# Shaping a minibinder against archaemetzincin

A glutamate set among histidines marks this site on bacterial archaemetzincin, a zinc metalloprotease.

Target sequence: MIALVPVGEIEANILEYLKDSLKVRLAREVVIESELDVPGSAYNPKRNQYYATPIVKSISDSVNGYDKVLGVIDSDLWVPGLNFIFGEAEGIRGKTGIISLSRLRQEFYGLPPDTNLFYERALKEAVHELGHLYGLLHCANPGCVMHFSNSLRDTDYKDSKFCPECVRKLQLQE

Starting binder, 77 residues: MEEVLKELGITEEELEMYGAMFFDEDGDPYYIRYYDEDYEPVYAIVEKDEDGNLSARIGDAERLESDPLFEEAIKLH

A model of the two together, with the target as the first chain:
Amino acid sequence: MIALVPVGEIEANILEYLKDSLKVRLAREVVIESELDVPGSAYNPKRNQYYATPIVKSISDSVNGYDKVLGVIDSDLWVPGLNFIFGEAEGIRGKTGIISLSRLRQEFYGLPPDTNLFYERALKEAVHELGHLYGLLHCANPGCVMHFSNSLRDTDYKDSKFCPECVRKLQLQE
Amino acid sequence: MEEVLKELGITEEELEMYGAMFFDEDGDPYYIRYYDEDYEPVYAIVEKDEDGNLSARIGDAERLESDPLFEEAIKLH
Repeated sequence: MIALVPVGEIEANILEYLKDSLKVRLAREVVIESELDVPGSAYNPKRNQYYATPIVKSISDSVNGYDKVLGVIDSDLWVPGLNFIFGEAEGIRGKTGIISLSRLRQEFYGLPPDTNLFYERALKEAVHELGHLYGLLHCANPGCVMHFSNSLRDTDYKDSKFCPECVRKLQLQE
Repeated sequence: MEEVLKELGITEEELEMYGAMFFDEDGDPYYIRYYDEDYEPVYAIVEKDEDGNLSARIGDAERLESDPLFEEAIKLH
């Protein structure tokens, strides 16, 4: 069973979309858990970003009783070594990950809203981070959801589905 | 950094929106991925000289993709 955990206020429609879509993609039951506060201690005011790693740990410590836990935050994320991230897994085969919605909206870039594009982008990032939690590394196939995305162009190019090779890897590990 | 972006022909806004930057342990950028005027991905290596000035050159994608620092930086993302 997978828990979706809102970190701060998250619109119900995207949470329901992710719940229903992830059930299909991962063949796992998905539940929406109670909202957690955005930890103010993770905020970097010079960046206007949150450091992701301690947030992931805070979620992992607070949410128990699930196989995997995915945080959903609507603030921009960063880690040392990168200017931003779309998400982070606690570890390969870890328990907890997070995705950020903020850069997935057209509005972030001053463009007209596109709800379908936003939902599809969010699904791709969620499946990607959960793929790491289920033991997958990055895939060299640029059409695979496990392909590393440097930018939204990479995300928009790839599918929200695992490629056949990644499907085989998931099945061998079960 | 302003000089590096001018050398690459991109704005800071373009990099923030469409690019990725990678930083070493000292907080200096060492590698930038962005898109050129034809929307092709470009990898630039950022280097720091003895006087602390930054410069950029177009990198070899195969060498960057095999760099252990790059692989470790992206592993959980």

All structures and binding outcomes here are computational estimates, and none has been measured. Each round mutates the best design so far, called the template, and is compared with it.

## Round 1: Ile74Lys

Ile74, in the binder's fourth helix, rests against the target's His138 and Phe148. What happens with lysine here?

Prediction: The variant ranks lower, and the template stays. No reliable bound arrangement emerges, plausibly because a charged side chain suits these rings poorly.

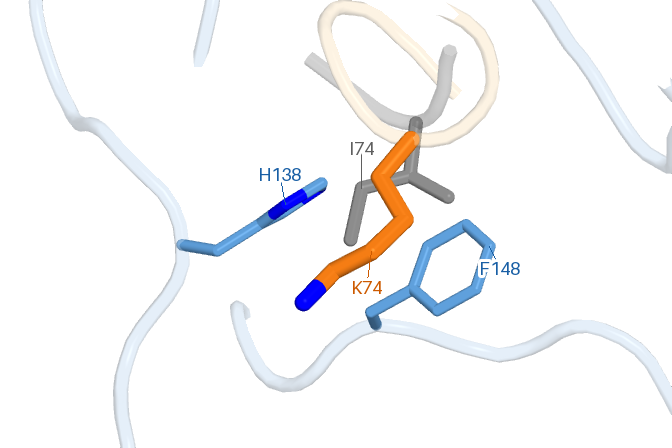
Ile74Lys, with the old side chain gray, the new one orange, and target His138 and Phe148 blue. Dashes in these pictures mark polar contacts in a single prediction; only those that persist from model to model count as bonds in the text.

## Round 2: Tyr18Trp

Tyr18, in the binder's second helix, grazes the target's Ser151. Does a larger ring matter?

Prediction: The mutation is predicted to be neutral and is not kept. Tryptophan only brushes the target's Ser151 and Leu152, so its extra surface seems to go unused.

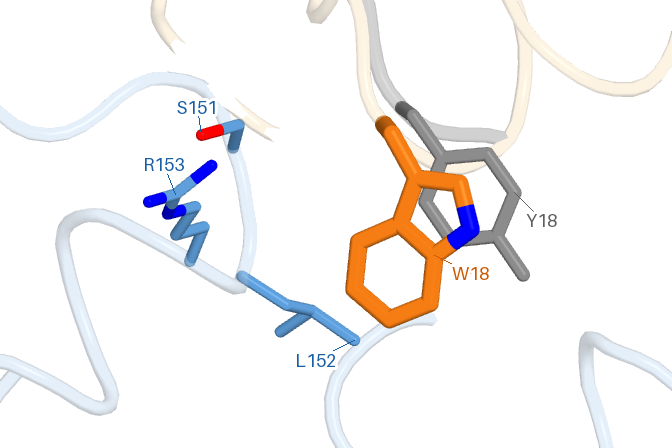
Tyr18Trp beside target Ser151, Leu152 and Arg153.

## Round 3: Lys75Gly

The binder's Lys75 ends the fourth helix, lightly touching the target's Ile92, His132 and His138. What follows from removing its side chain?

Prediction: Glycine scores below the template and is dropped. The binder can no longer be placed with confidence. With so little contact to lose, a likely cause is that glycine loosens the helix end.

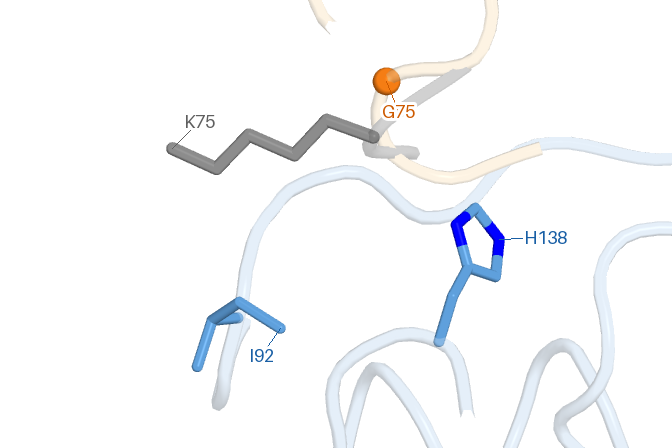
Lys75Gly near target Ile92 and His138.

## Round 4: Leu76Ser

Leu76, in the binder's tail, lies against the target's Gly91 and Ile92 and pairs backbone to backbone with Ala89. How does a small polar residue fare?

Prediction: Serine is predicted to be deleterious, so leucine stays. The binding mode becomes uncertain. Serine could make the same backbone hydrogen bond, which suggests that leucine's hydrophobic bulk holds the tail in place.

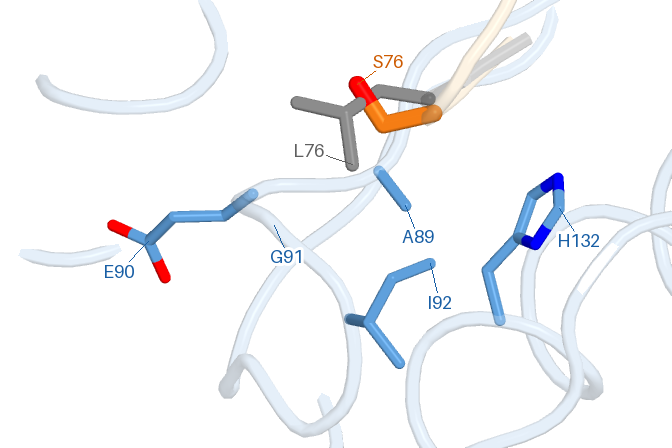
Leu76Ser with target Ala89, Gly91, Ile92 and His132.

## Round 5: Tyr35Thr

On the binder's second strand, Tyr35 hydrogen-bonds to the target's Ser151 and Asp154 and leans on Arg153. What does a hydroxyl on a shorter side chain do?

Prediction: The variant ranks higher and becomes the template. Thr35 gives up Ser151 but still bonds to Asp154, fits against both Asp154 and Arg153, and adds a backbone hydrogen bond with the latter. Elsewhere, binder Met17 gains packing and backbone pairing with target Leu152, and binder Ala20 meets target Phe84. The smaller, strand-favoring residue probably lets the binder settle closer.

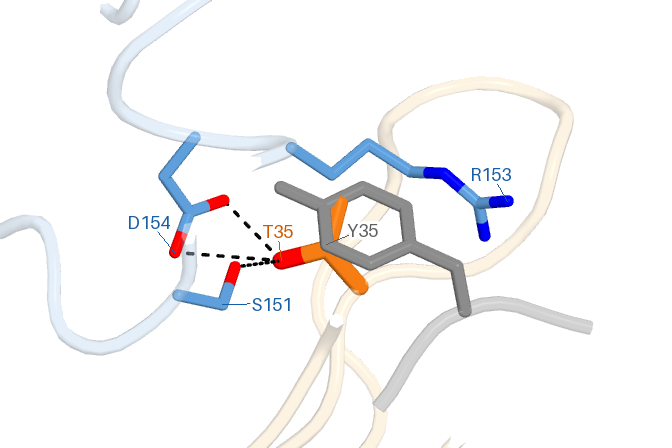
Tyr35Thr with target Ser151, Arg153 and Asp154, the old binder laid onto the new pose.

## Round 6: Glu37Arg + Ile74Leu

The binder's loop residue Glu37 skims target Arg153, while its Ile74 sits on target His138 and Phe148. What comes of pairing a charge reversal with a change in branching?

Prediction: The pair scores far below the template and is discarded. No dependable complex is modelled. Repulsion from Arg153 or a poorer fit at position 74 could be responsible, and the effects cannot be separated.

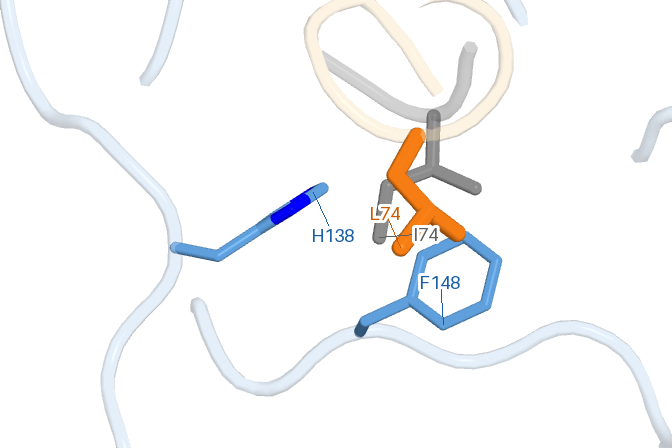
Ile74Leu against target His138 and Phe148.

## Round 7: Phe70Leu

Phe70, in the binder's fourth helix, just reaches the target's Phe148. Does its ring count?

Prediction: Leucine ranks about level with the template, which stands. It makes no stable target contact, and binder Met17 loses its packing on target Leu152. Position 70 appears peripheral.

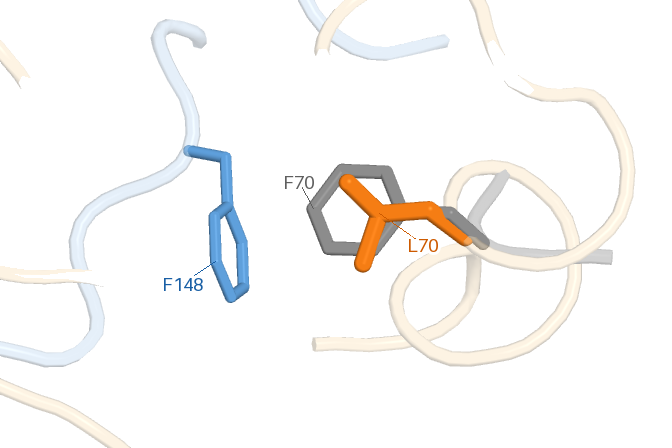
Phe70Leu near target Phe148.

## Round 8: Ala20Ser

Ala20, on the binder's first strand, nestles against the target's Phe84 and Asn150. What does adding a hydroxyl do?

Prediction: Serine ranks lower and is not adopted. It hydrogen-bonds to the backbone of Asn150, but alanine's packing disappears, as does that of binder Met17 on target Leu152. In this template the bond apparently does not repay those losses.

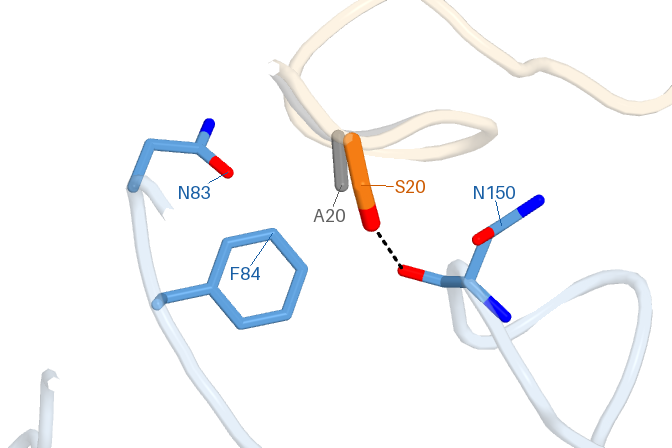
Ala20Ser beside target Asn83, Phe84 and Asn150.

## Round 9: Met21Ile

The binder's Met21, also on the first strand, holds the target's Asn83 through packing and backbone hydrogen bonds. How does a branched side chain compare?

Prediction: Isoleucine scores above the template and is carried forward. Its contacts match methionine's, so they do not explain the gain. Branching at the beta carbon may steady the strand for pairing.

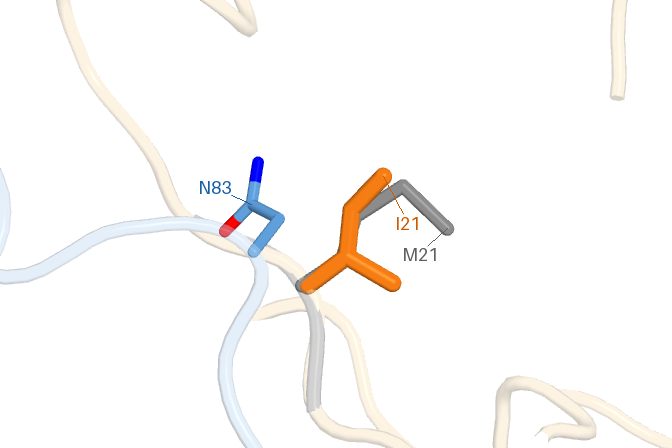
Met21Ile alongside target Asn83.

## Round 10: Met17Glu

In the binder's second helix, Met17 now lies on the target's Tyr109 and Leu111 and pairs with the backbone of Leu152. What if it becomes an acid?

Prediction: Glutamate is predicted to be strongly deleterious, and methionine remains. The binder finds no well-defined position, probably because burying a charge against this hydrophobic patch is costly.

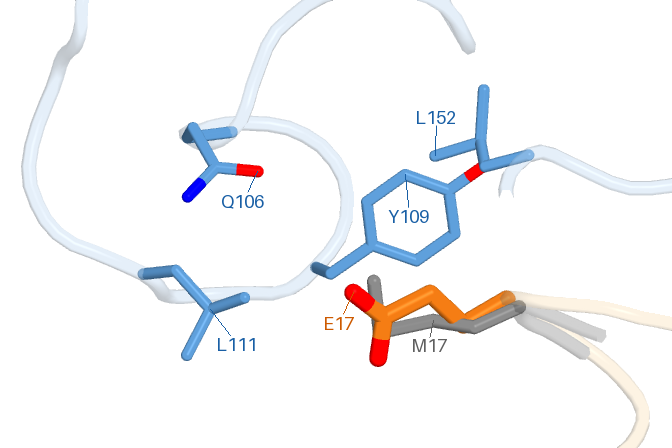
Met17Glu with target Gln106, Tyr109, Leu111 and Leu152, the variant laid onto the earlier design's pose.

## Round 11: Ala20Ser

The binder's Ala20 still touches the target's Phe84 and Asn150, but its neighbor is now Ile21. How does serine fare in this setting?

Prediction: This time it ranks higher and joins the template. Ser20 bonds to the side chain of Asn150 as well as its backbone, although hydrogen bonds from binder Arg33 to Asn150 and from binder His77 to target His138 are lost. Only position 21 differs from round 8, so isoleucine may present the hydroxyl at a better angle.

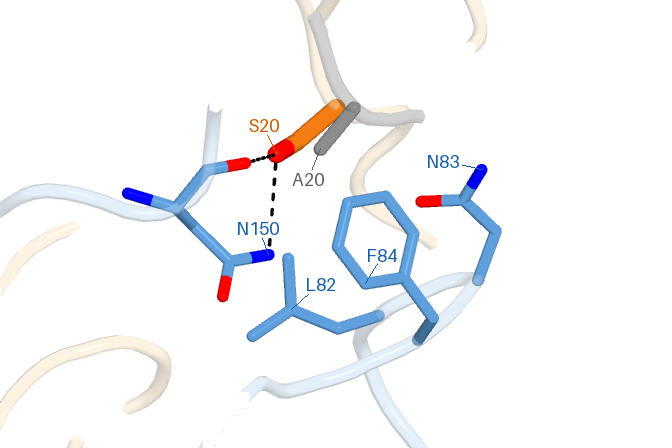
Ala20Ser among target Leu82, Asn83, Phe84 and Asn150.

## Round 12: Ile21Gln + Arg33Val

Binder Ile21 pairs with target Asn83. Arg33, on the binder's second strand, lies against target Phe148 and forms a salt bridge with Asp154. What happens when both change?

Prediction: The variant ranks far lower and is set aside. Gln21 preserves the Asn83 contacts, whereas Val33 touches only target Asn150. Binder Glu16, Met17 and Ser20 also lose interactions with target Tyr109, Leu152 and Asn150, respectively. The missing arginine is a natural suspect, but neither mutation is tested alone.

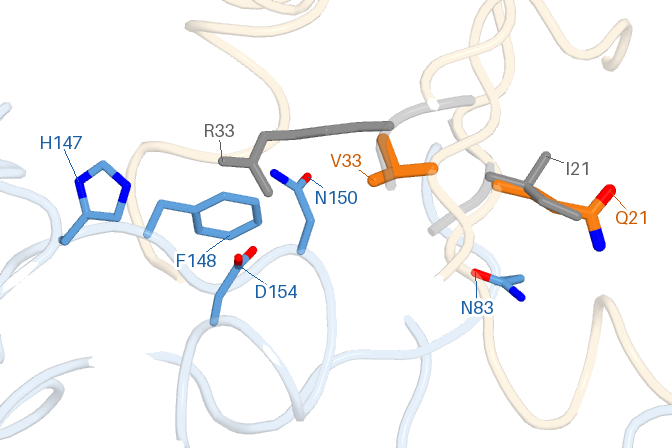
Ile21Gln + Arg33Val with target Asn83, Phe148, Asn150 and Asp154.

## Round 13: Asp36Asn + Glu71Ile

Asp36, on the binder's second strand, makes a backbone hydrogen bond with target Arg153, while Glu71, in its fourth helix, has no lasting target contact. What does removing both charges do?

Prediction: The pair is predicted to be beneficial, and both enter the template. Asn36 only grazes Arg153, and Ile71 stays off the interface. However, binder Tyr34 now bonds to Arg153, and binder Lys75 settles on target Ile92. The gain may be indirect and cannot be assigned to either mutation.

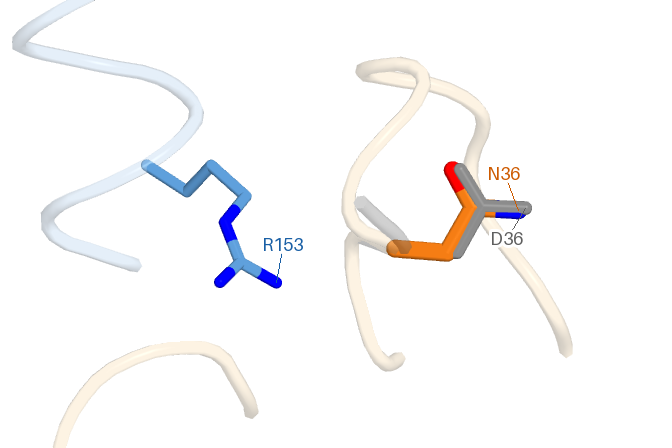
Asp36Asn next to target Arg153.

## Round 14: Lys75Arg

The binder's Lys75 now rests on the target's Ile92. Does the kind of positive side chain matter?

Prediction: Arginine scores about the same, so lysine stays. It makes only glancing contact with the target's Ile92, His132 and His138. Unlike glycine, both residues favor helices, which may matter more here than packing.

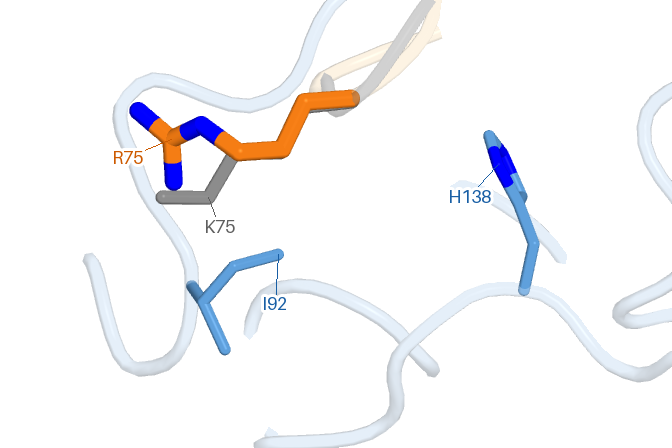
Lys75Arg near target Ile92 and His138.

## Round 15: Ser20Ala

The binder's Ser20 hydrogen-bonds to the backbone and side chain of target Asn150. What if alanine returns?

Prediction: The reversal scores below the template, which keeps serine. Alanine restores packing on target Phe84 and Asn150, while binder Met17 regains packing on target Leu152 and binder Arg33 bonds to Asn150 again. With Ile21 alongside, serine's bonds seem to be worth more.

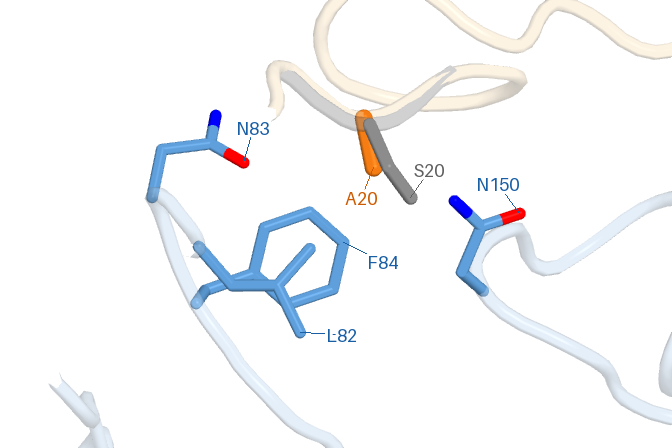
Ser20Ala among target Leu82, Asn83, Phe84 and Asn150.

## Round 16: Arg33Gln

The binder's Arg33 spans the target's Phe148 and Asp154. How does an uncharged polar residue do in its place?

Prediction: Glutamine ranks far lower and is rejected. It turns to target Asn150, abandoning both the ring and the salt bridge. Despite new contacts from binder Tyr18, Ser20 and Asn36, the losses at Glu16, Met17 and Ser20 from round 12 recur. Arginine's reach and charge likely brace the wider interface.

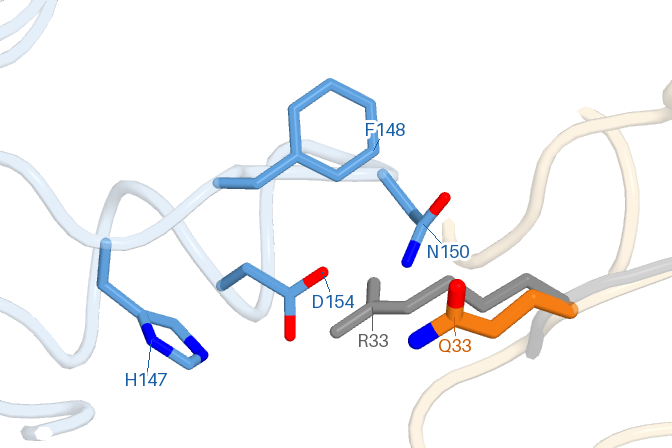
Arg33Gln with target His147, Phe148, Asn150 and Asp154.

## Round 17: Tyr30Lys + His77Arg

Tyr30, on the binder's second strand, has no consistent target contact. The binder's terminal His77 tucks against target Val79, Ile85 and Glu88, bonds to the backbone of Gly87, and uses its own backbone to bond with His128. What do two positive replacements bring?

Prediction: Together they are predicted to be deleterious, and neither is kept. Arg77 forms a salt bridge with Glu88 but loses the Gly87 bond, while Lys30 remains unengaged. Binder Ser20, Arg33 and Tyr34 lose interactions with target Asn150, Phe148 and Arg153, respectively. Histidine may fit this pocket better, though Lys30 could also disturb the sheet.

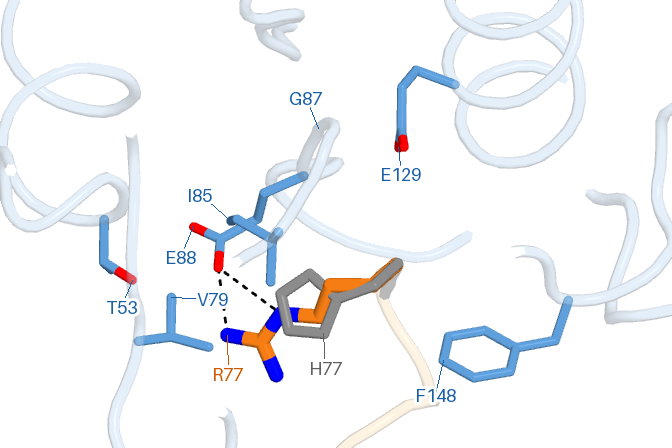
His77Arg with target Val79, Ile85, Gly87, Glu88 and Glu129.

## Round 18: Arg63Lys + Lys75Arg

Arg63, in the binder's third helix, makes no regular target contact, and binder Lys75 leans on target Ile92. What happens if they trade side chains?

Prediction: The swap is predicted to be neutral, leaving the template unchanged. Lys63 is likewise uninvolved, and Arg75 again skims target Ile92, His132 and His138. Both positions seem to tolerate conservative changes.

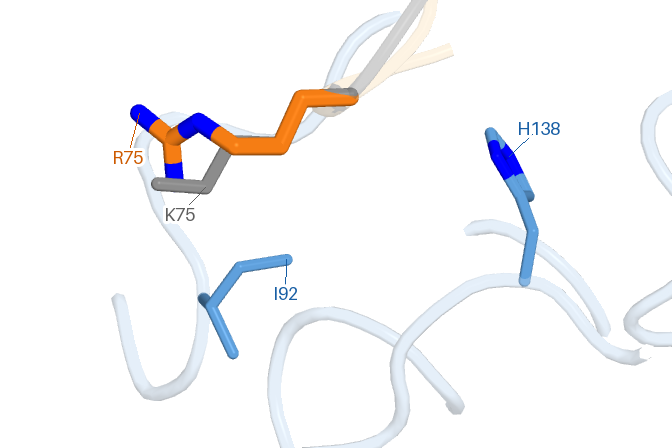
Lys75Arg beside target Ile92 and His138.

## The resulting design

The best design, from round 13, carries Ala20Ser + Met21Ile + Tyr35Thr + Asp36Asn + Glu71Ile. It ranks far higher than the start, and its interface is predicted with confidence.

Final sequence: MEEVLKELGITEEELEMYGSIFFDEDGDPYYIRYTNEDYEPVYAIVEKDEDGNLSARIGDAERLESDPLFIEAIKLH

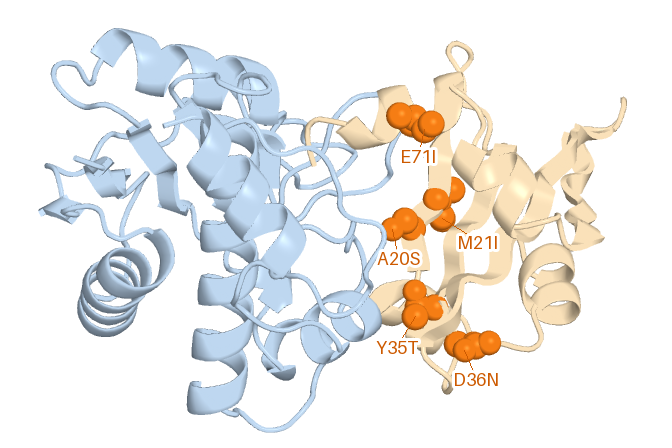
The final complex, with the target pale blue, the binder pale orange, and side chains that differ from the start as orange spheres.

## What this target wants

On the binder's second strand, the predictions favor a long, positive Arg33 for the target's Phe148 and Asp154, and a compact, hydrogen-bonding Thr35 beside Arg153 and Asp154. On the first strand, they favor branched Ile21 along target Asn83 and, once it is present, Ser20 for target Asn150. Binder Asn36 and Ile71 are supported only as a pair.

They also favor hydrophobic binder anchors: Met17 on target Tyr109 and Leu111, Ile74 on target His138 and Phe148, and Leu76 on target Gly91 and Ile92. Position 75 suits a helix-forming residue, and keeping His77 is favored, though on less direct evidence.

The changes to avoid, by these predictions, are glutamate at 17, lysine at 74, glycine at 75, serine at 76 and the loss of Arg33. Position 20 adds a broader lesson: the same mutation can rank lower in one template and higher in another.